# Shaping a minibinder against an actinomycete glyoxalase

The starting design is an 89-residue minibinder that lays two helices against a glyoxalase from Actinomycetes.

Target: MTDNTTRPDTTRPGTTPTMWRRRNDSTHLHEPRPFLRVYTPPGTLDALASSYERLLGTERDMWFAYPEKGLNLAVVGAFLLIEGTEETLAPFRATHGTLLVDSAQAYLTRLAAEGAEITDPLIKVPTGSGFTARHRDGTVIEYVEHRPTEEGL

Starting binder: MKISKALRQLLYQIRYLFALLRRALRKGDREEVEDVLYAIRFVLRFYKKKMSEEEKEEADRIVEEALRLAAKGEDAAAYVERRLRELAS

In silico complex, binder last:
Amino acid sequence: MTDNTTRPDTTRPGTTPTMWRRRNDSTHLHEPRPFLRVYTPPGTLDALASSYERLLGTERDMWFAYPEKGLNLAVVGAFLLIEGTEETLAPFRATHGTLLVDSAQAYLTRLAAEGAEITDPLIKVPTGSGFTARHRDGTVIEYVEHRPTEEGL
Amino acid sequence: MKISKALRQLLYQIRYLFALLRRALRKGDREEVEDVLYAIRFVLRFYKKKMSEEEKEEADRIVEEALRLAAKGEDAAAYVERRLRELAS
């Protein structure tokens, strides 16, 4: 198994070159990885990420400038840190959590069969693919898979 | 002077990237430096498409100066923040 102690493939011409990730492929995840979402106002993300790096004793394993959504992001351990204005963050605040999974389509199929509402359809995003579902109990979860960056996203 | 939403969004987003650049430079991580520089150029081009010609020139001047400051080891993110406040006043 190759453990990427340097940067995985995050920079290619003609793709989304504004992202770096230590790991870019969730296909082999043994179990879902939850992300704790933390929202932060403009201008505050780097300081916040640094504070979590100190708290957890680890370096961030993703940075992402997402101009299409007006957001900047970082991941430190289990914390998904999202910087934006009140306007650009608003669509993301209704979700109870984010789960990184091995296959988003597999979860979508299971959730739909069990009567969950797919509130946002499965679409490609710069990190891979994702959808949002409201579970029968009312819990709203975004399911994401990570895949290497592809040209044309 | 009222700045466009595009110029405002550019400046706050690249502030983050210039902070990342300073971090990468201090670590001596040449690959990350190149990736962050590429990201800065990409984000600049993305927002410039939504700007007037006057604002495109201002954005270019700000990014060029921030890059010069970063190369000297100075706090380019703070410079970008200062320019944002000045332009938004």
């Amino acid at each position: 198994m190759t453990d990427n102690t340097t940067r995985p493939d995050t920079t290619r011409p003609g793709t989304t070159p504004t992202m770096w990730r230590r790991r870019n492929d969730s296909t082999h995840l043994h179990e879902p990885r939850p992300f704790l979402r933390v929202y932060t106002p403009p201008g505050t993300l780097d300081a916040l990420a640094s504070s979590y790096e100190r708290l957890l004793g680890t370096e961030r394993d993703m940075w992402f400038a997402y101009p299409e959504k007006g957001l900047n992001l970082a991941v430190v351990g289990a914390f998904l840190l999202i910087e934006g204005t009140e306007e650009t963050l608003a669509p993301f605040r209704a979700t109870h959590g984010t789960l990184l999974v091995d296959s988003a389509q597999a979860y979508l199929t299971r959730l739909a069969a069990e009567g969950a509402e797919i509130t946002d359809p499965l679409i490609k995003v710069p990190t891979g693919s994702g959808f949002t579902a409201r579970h029968r109990d009312g819990t709203v979860i975004e399911y994401v898979e990570h895949r290497p960056t592809e040209e044309g996203l | 002077m009222k700045i466009s939403k595009a110029l405002r969004q550019l400046l706050y987003q690249i502030r983050y990237l210039f902070a990342l650049l300073r971090r990468a430079l201090r670590k001596g991580d040449r690959e990350e430096v190149e990736d962050v520089l590429y990201a800065i150029r990409f984000v600049l081009r993305f927002y410039k498409k939504k700007m007037s010609e006057e604002e495109k020139e201002e954005a270019d001047r700000i990014v060029e100066e921030a890059l010069r400051l970063a190369a000297k080891g100075e706090d380019a993110a703070a410079y970008v923040e200062r320019r944002l406040r000045e332009l938004a006043s």

Helix 1 runs past target G43, L45, D46 and N72, helix 2 covers target P17, T18 and E68, and both reach target W63 and P67. Every structure and binding effect here, however plausible, is computed rather than measured. Each step changes the reference, meaning the best binder so far.

## 1. R23V

Q: Binder R23 forms a salt bridge with target E53 but also lies against the like-charged R60. What does R23V do?

A: Predicted affinity drops sharply, and the model cannot place the binder reliably. Losing the salt bridge may outweigh any relief from repulsion.

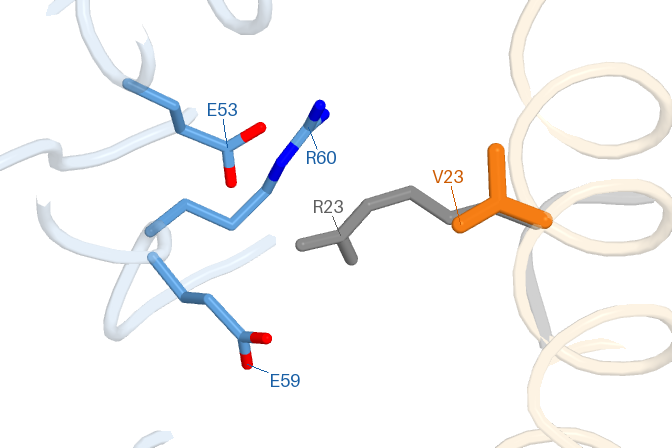
R23V near target E53, E59 and R60, overlaid on the reference pose, with the old side chain gray, the new one orange and target residues blue. These views use one predicted model apiece and draw its polar contacts as dashes; the description keeps to bonds found in a majority of the models.

## 2. R15I

Q: Binder R15 rests on target G43 and hydrogen-bonds to its backbone. How does R15I fare?

A: It is predicted to bind far worse, with no dependable pose. Isoleucine cannot make that side-chain bond, but this alone hardly explains so large a loss.

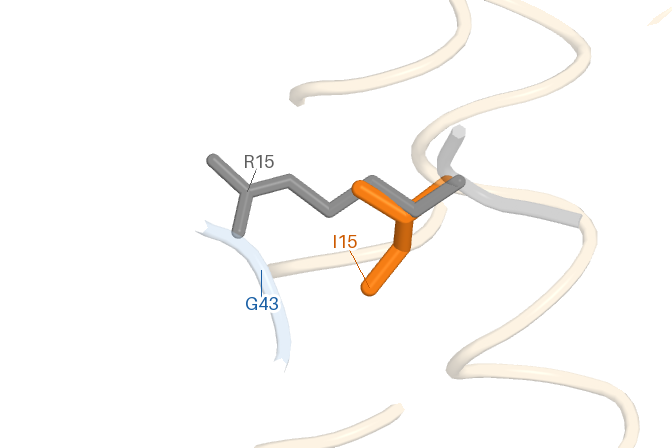
R15I beside target G43, overlaid on the reference pose.

## 3. V36A and F42Y

Q: Binder V36 touches target W63, while F42 lies on target P17 and T18. What follows from V36A with F42Y?

A: Predicted affinity increases, and the pair enters the reference. A36 only grazes W63, while Y42 meets target M19, P67 and E68 and hydrogen-bonds to E68. The new hydroxyl plausibly helps, though neither change is tested alone.

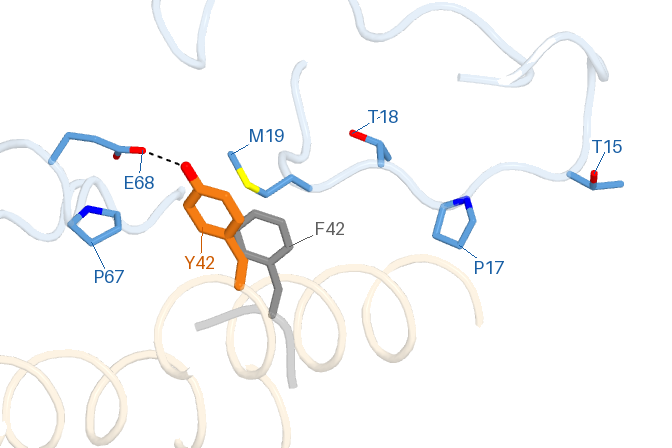
F42Y among target P17, T18, M19, P67 and E68.

## 4. E32A

Q: Binder E32 now pairs with the target's own R23. Does E32A matter?

A: Predicted affinity is about the same, so the reference stands. A32 touches target W20, and binder A39 gains contact with target W63. This packing may offset the lost salt bridge.

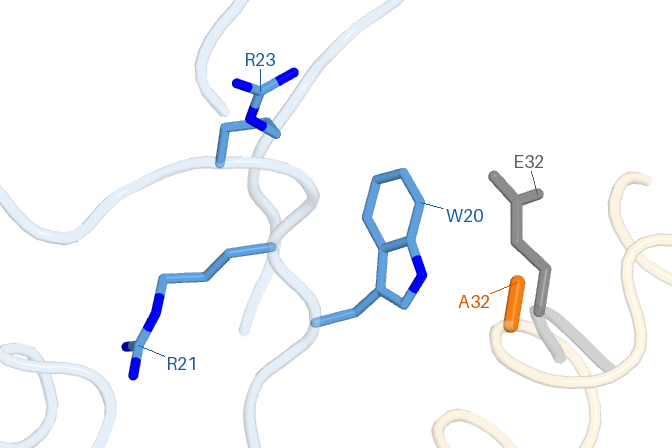
E32A near target W20, R21 and R23.

## 5. Y16H and Y38I

Q: Binder Y16 contacts target L45, D46 and N72 and hydrogen-bonds to the L73 backbone, while binder Y38 touches target M19. What about Y16H with Y38I?

A: The pair is predicted to destabilize the complex greatly. H16 keeps only L45 and N72, and I38 touches target P17. Binder Q13 and R15 also lose packing against target N72 and G43, respectively. The smaller side chains may fill the site poorly, but their effects cannot be separated.

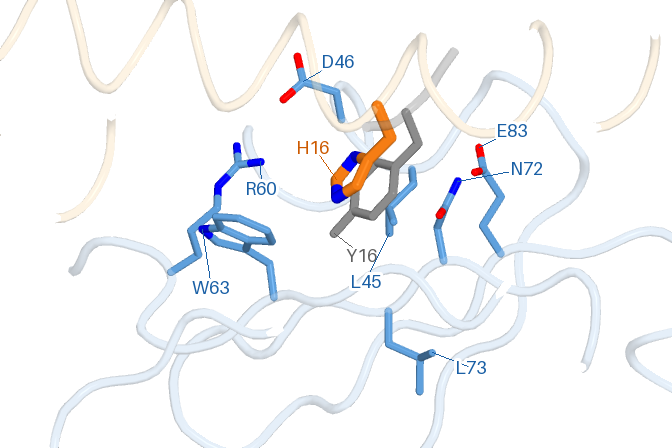
Y16H near target L45, D46, N72 and L73.

## 6. Q13N and R23Y

Q: Binder Q13 touches target P67, G70 and N72, hydrogen-bonding to N72 and the L71 backbone. Binder R23 bridges to target E53. How do Q13N and R23Y do together?

A: Predicted affinity is far lower, and no trustworthy pose emerges. Asparagine may be too short for glutamine's bonds, and tyrosine lacks arginine's charge. Either could be responsible.

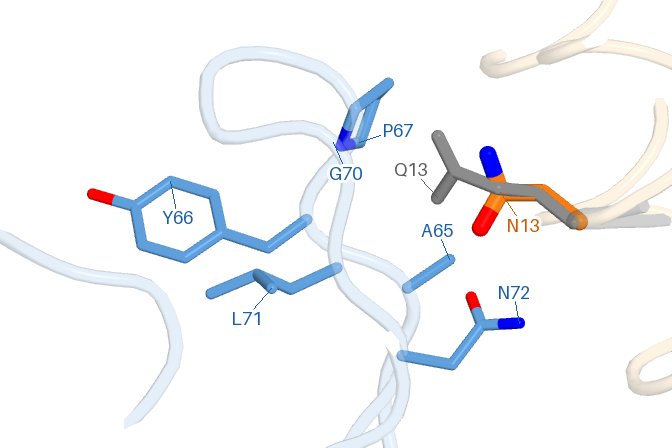
Q13N near target P67, G70, L71 and N72, overlaid on the reference pose.

## 7. V43M and Y47M

Q: Binder V43 and Y47 both sit against target P67. What happens with V43M and Y47M?

A: This variant is predicted to bind worse. M43 still reaches P67 and binder Q9 gains a hydrogen bond to its backbone, but M47 has no lasting target contact. Rings pack well on proline, so losing the tyrosine may be the cost, though the changes come together.

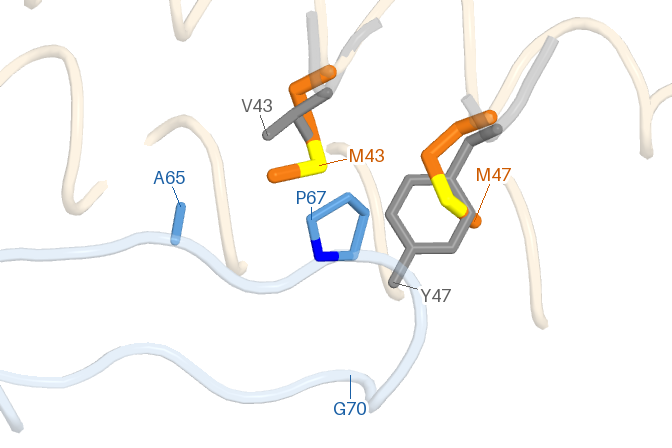
V43M and Y47M near target A65, P67 and G70.

## 8. Y38E

Q: Binder Y38 leans on target M19. What is the effect of Y38E?

A: Predicted affinity decreases steeply, leaving the binder's placement uncertain. A carboxylate, which favors water, probably replaces a ring poorly beside methionine.

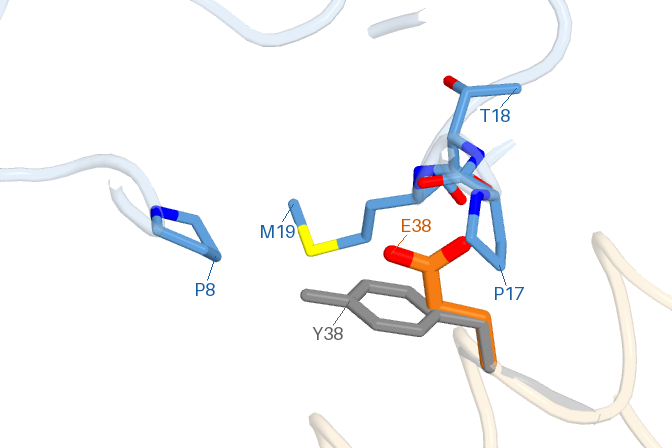
Y38E near target P17, T18 and M19, overlaid on the reference pose.

## 9. R15H

Q: In this reference, binder R15 simply rests against target G43. What does R15H bring?

A: Predicted affinity hardly moves, and R15 stays. Histidine also touches G43, suggesting that this contact does not require arginine.

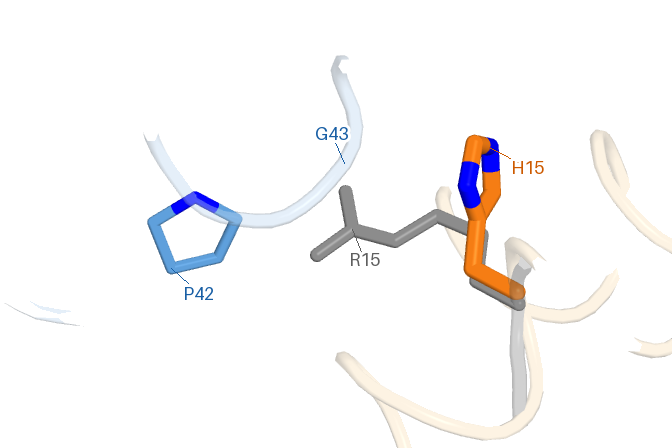
R15H beside target P42 and G43.

## 10. Y38D

Q: How does Y38D, with a shorter acid, affect the binder position that touches target M19?

A: It is predicted to destabilize the complex severely, without a reliable pose. Both acids fare alike, which points to unwelcome charge or lost ring packing rather than the acid's length.

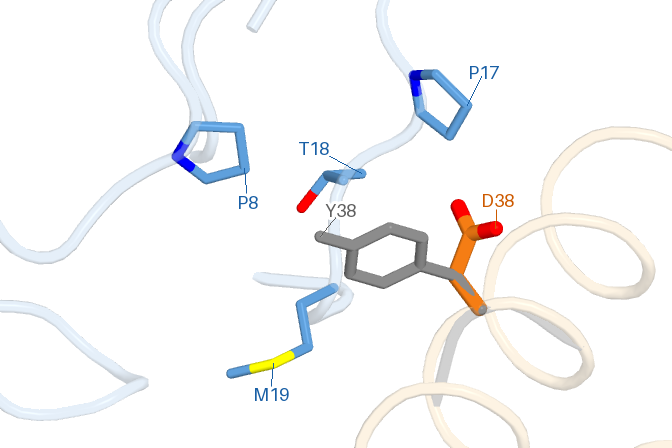
Y38D near target P17, T18 and M19, overlaid on the reference pose.

## 11. R15F

Q: What if R15F puts a nonpolar ring where binder R15 meets target G43?

A: The variant is predicted to bind about as well and is not kept. F15 still lies on G43. Glycine exposes flat backbone that can probably support quite different side chains.

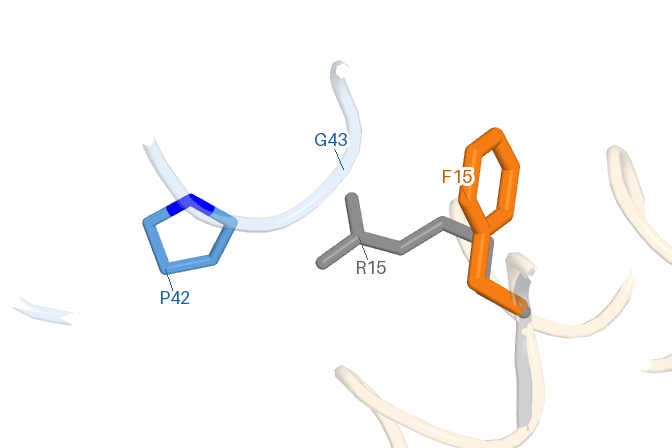
R15F beside target P42 and G43.

## 12. Y16F

Q: Binder Y16 touches target L45, D46 and N72 and bonds to the L73 backbone. What comes of removing its hydroxyl with Y16F?

A: The change is predicted to stabilize the complex and joins the reference. F16 gives up the hydrogen bond, keeps the other contacts and adds target W63, which binder A39 now touches too. This pocket seems to favor a nonpolar ring, perhaps because the bond does not repay burying a hydroxyl.

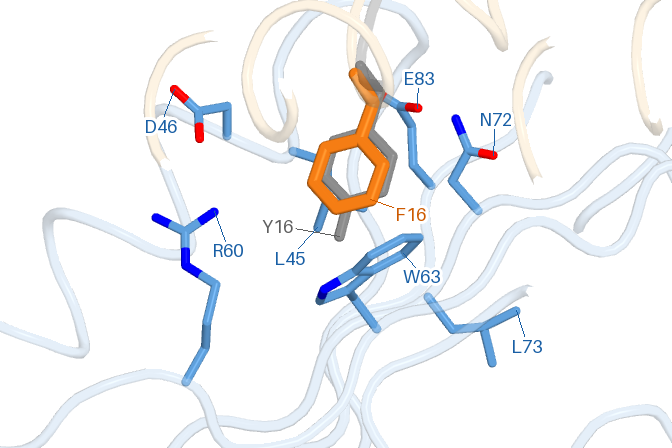
Y16F among target L45, D46, W63, N72 and L73.

## 13. L20F

Q: Binder L20 lies against target W63. How does the larger ring of L20F fare?

A: Predicted affinity is lower. F20 still touches W63, and binder E31 gains a salt bridge with target R23. The contacts show no obvious penalty, but the ring may crowd the tryptophan.

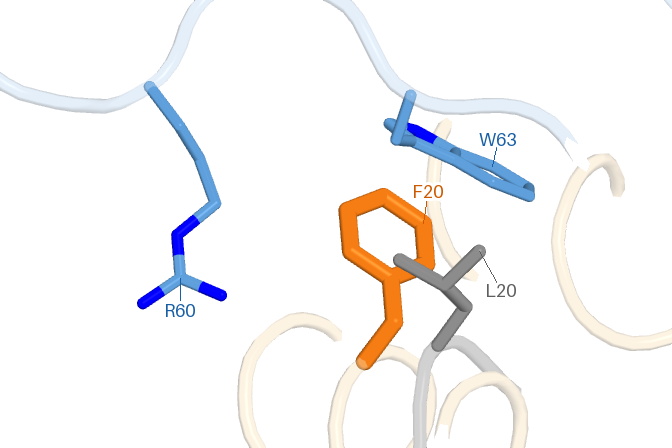
L20F near target R60 and W63.

## 14. D35I

Q: Binder D35 touches target W63 and hydrogen-bonds to the target's T18 backbone. What does D35I do?

A: Predicted affinity is essentially unchanged, so D35 remains. I35 fits against target W20 and W63, apparently trading a hydrogen bond for nonpolar contact of similar worth.

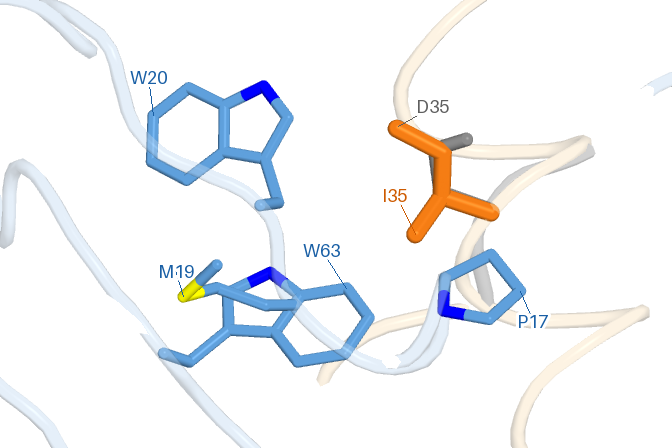
D35I near target P17, W20 and W63, with the old binder overlaid on the new pose.

## 15. Y12I and Q13K

Q: Binder Y12 touches target P42 and T85, while Q13 contacts target P67 and bonds to L71 and N72. What follows from Y12I with Q13K?

A: The pair is predicted to bind much worse, and its pose is unresolved. Lysine cannot both donate and accept hydrogen bonds as glutamine's amide does, but the lost Y12 ring could also matter.

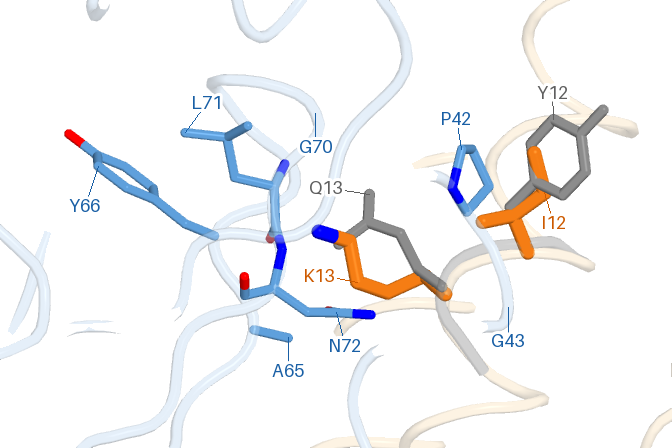
Y12I and Q13K near target P42, L71 and N72, overlaid on the reference pose.

## 16. L20V

Q: How does L20V, a smaller side chain where binder L20 meets target W63, turn out?

A: Predicted affinity is higher, and V20 enters the reference. It keeps the W63 contact, and binder E32 now touches W63 as well. With phenylalanine worse and valine better, less bulk here probably lets both helices settle around the tryptophan.

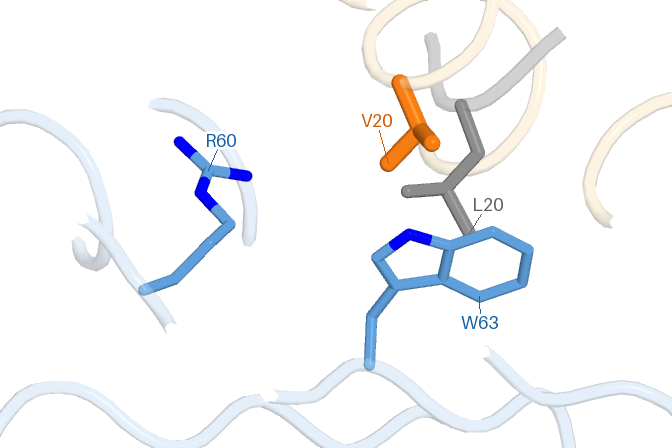
L20V near target R60 and W63.

## 17. R15I

Q: Binder R15 again touches target G43 and bonds to its backbone. What does R15I do in the current reference?

A: Predicted affinity holds roughly steady, and the change is not kept. I15 only brushes G43, while binder Y12 gains contact with target T85. The same change was very costly in step 2, so the improved interface may depend less on this position.

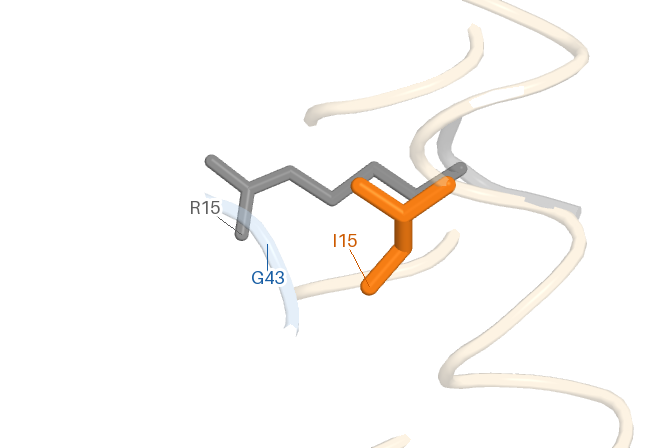
R15I beside target G43.

## What this target wants

The best design, from step 16, carries Y16F, L20V, V36A and F42Y. It is predicted to bind far better than the start, with a confidently modelled interface.

Final binder: MKISKALRQLLYQIRFLFAVLRRALRKGDREEVEDALYAIRYVLRFYKKKMSEEEKEEADRIVEEALRLAAKGEDAAAYVERRLRELAS

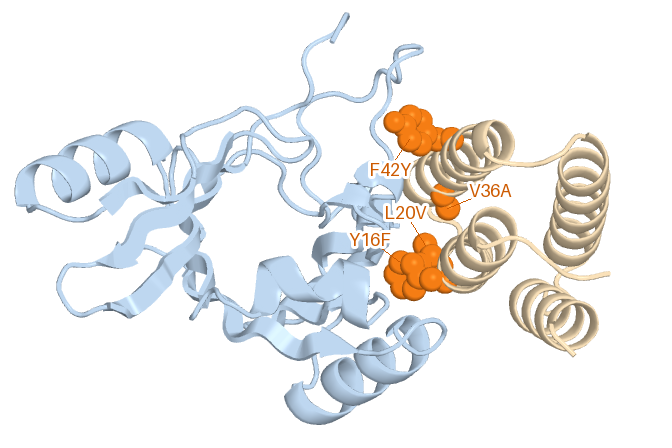
The final complex, with the target pale blue, the binder pale orange and side chains that differ from the start as orange spheres.

The predictions favor close, uncrowded packing around target W63, with a nonpolar ring at binder position 16 and a compact hydrophobic residue at 20. Alanine at 36 and tyrosine at 42, which bonds to target E68, are favored as a pair.

They also support keeping binder R23 and Y38. Binder Q13, bonding to target L71 and N72, looks worth preserving, as do Y12 on target P42 and V43 and Y47 on target P67, though these are tested only in paired changes. Binder positions 32 and 35 accept the nonpolar replacements tried, and 15 tolerates varied side chains in the improved designs.

The clearest things to avoid, by these predictions, are an acid at binder position 38, valine at 23 and a bulky ring at 20.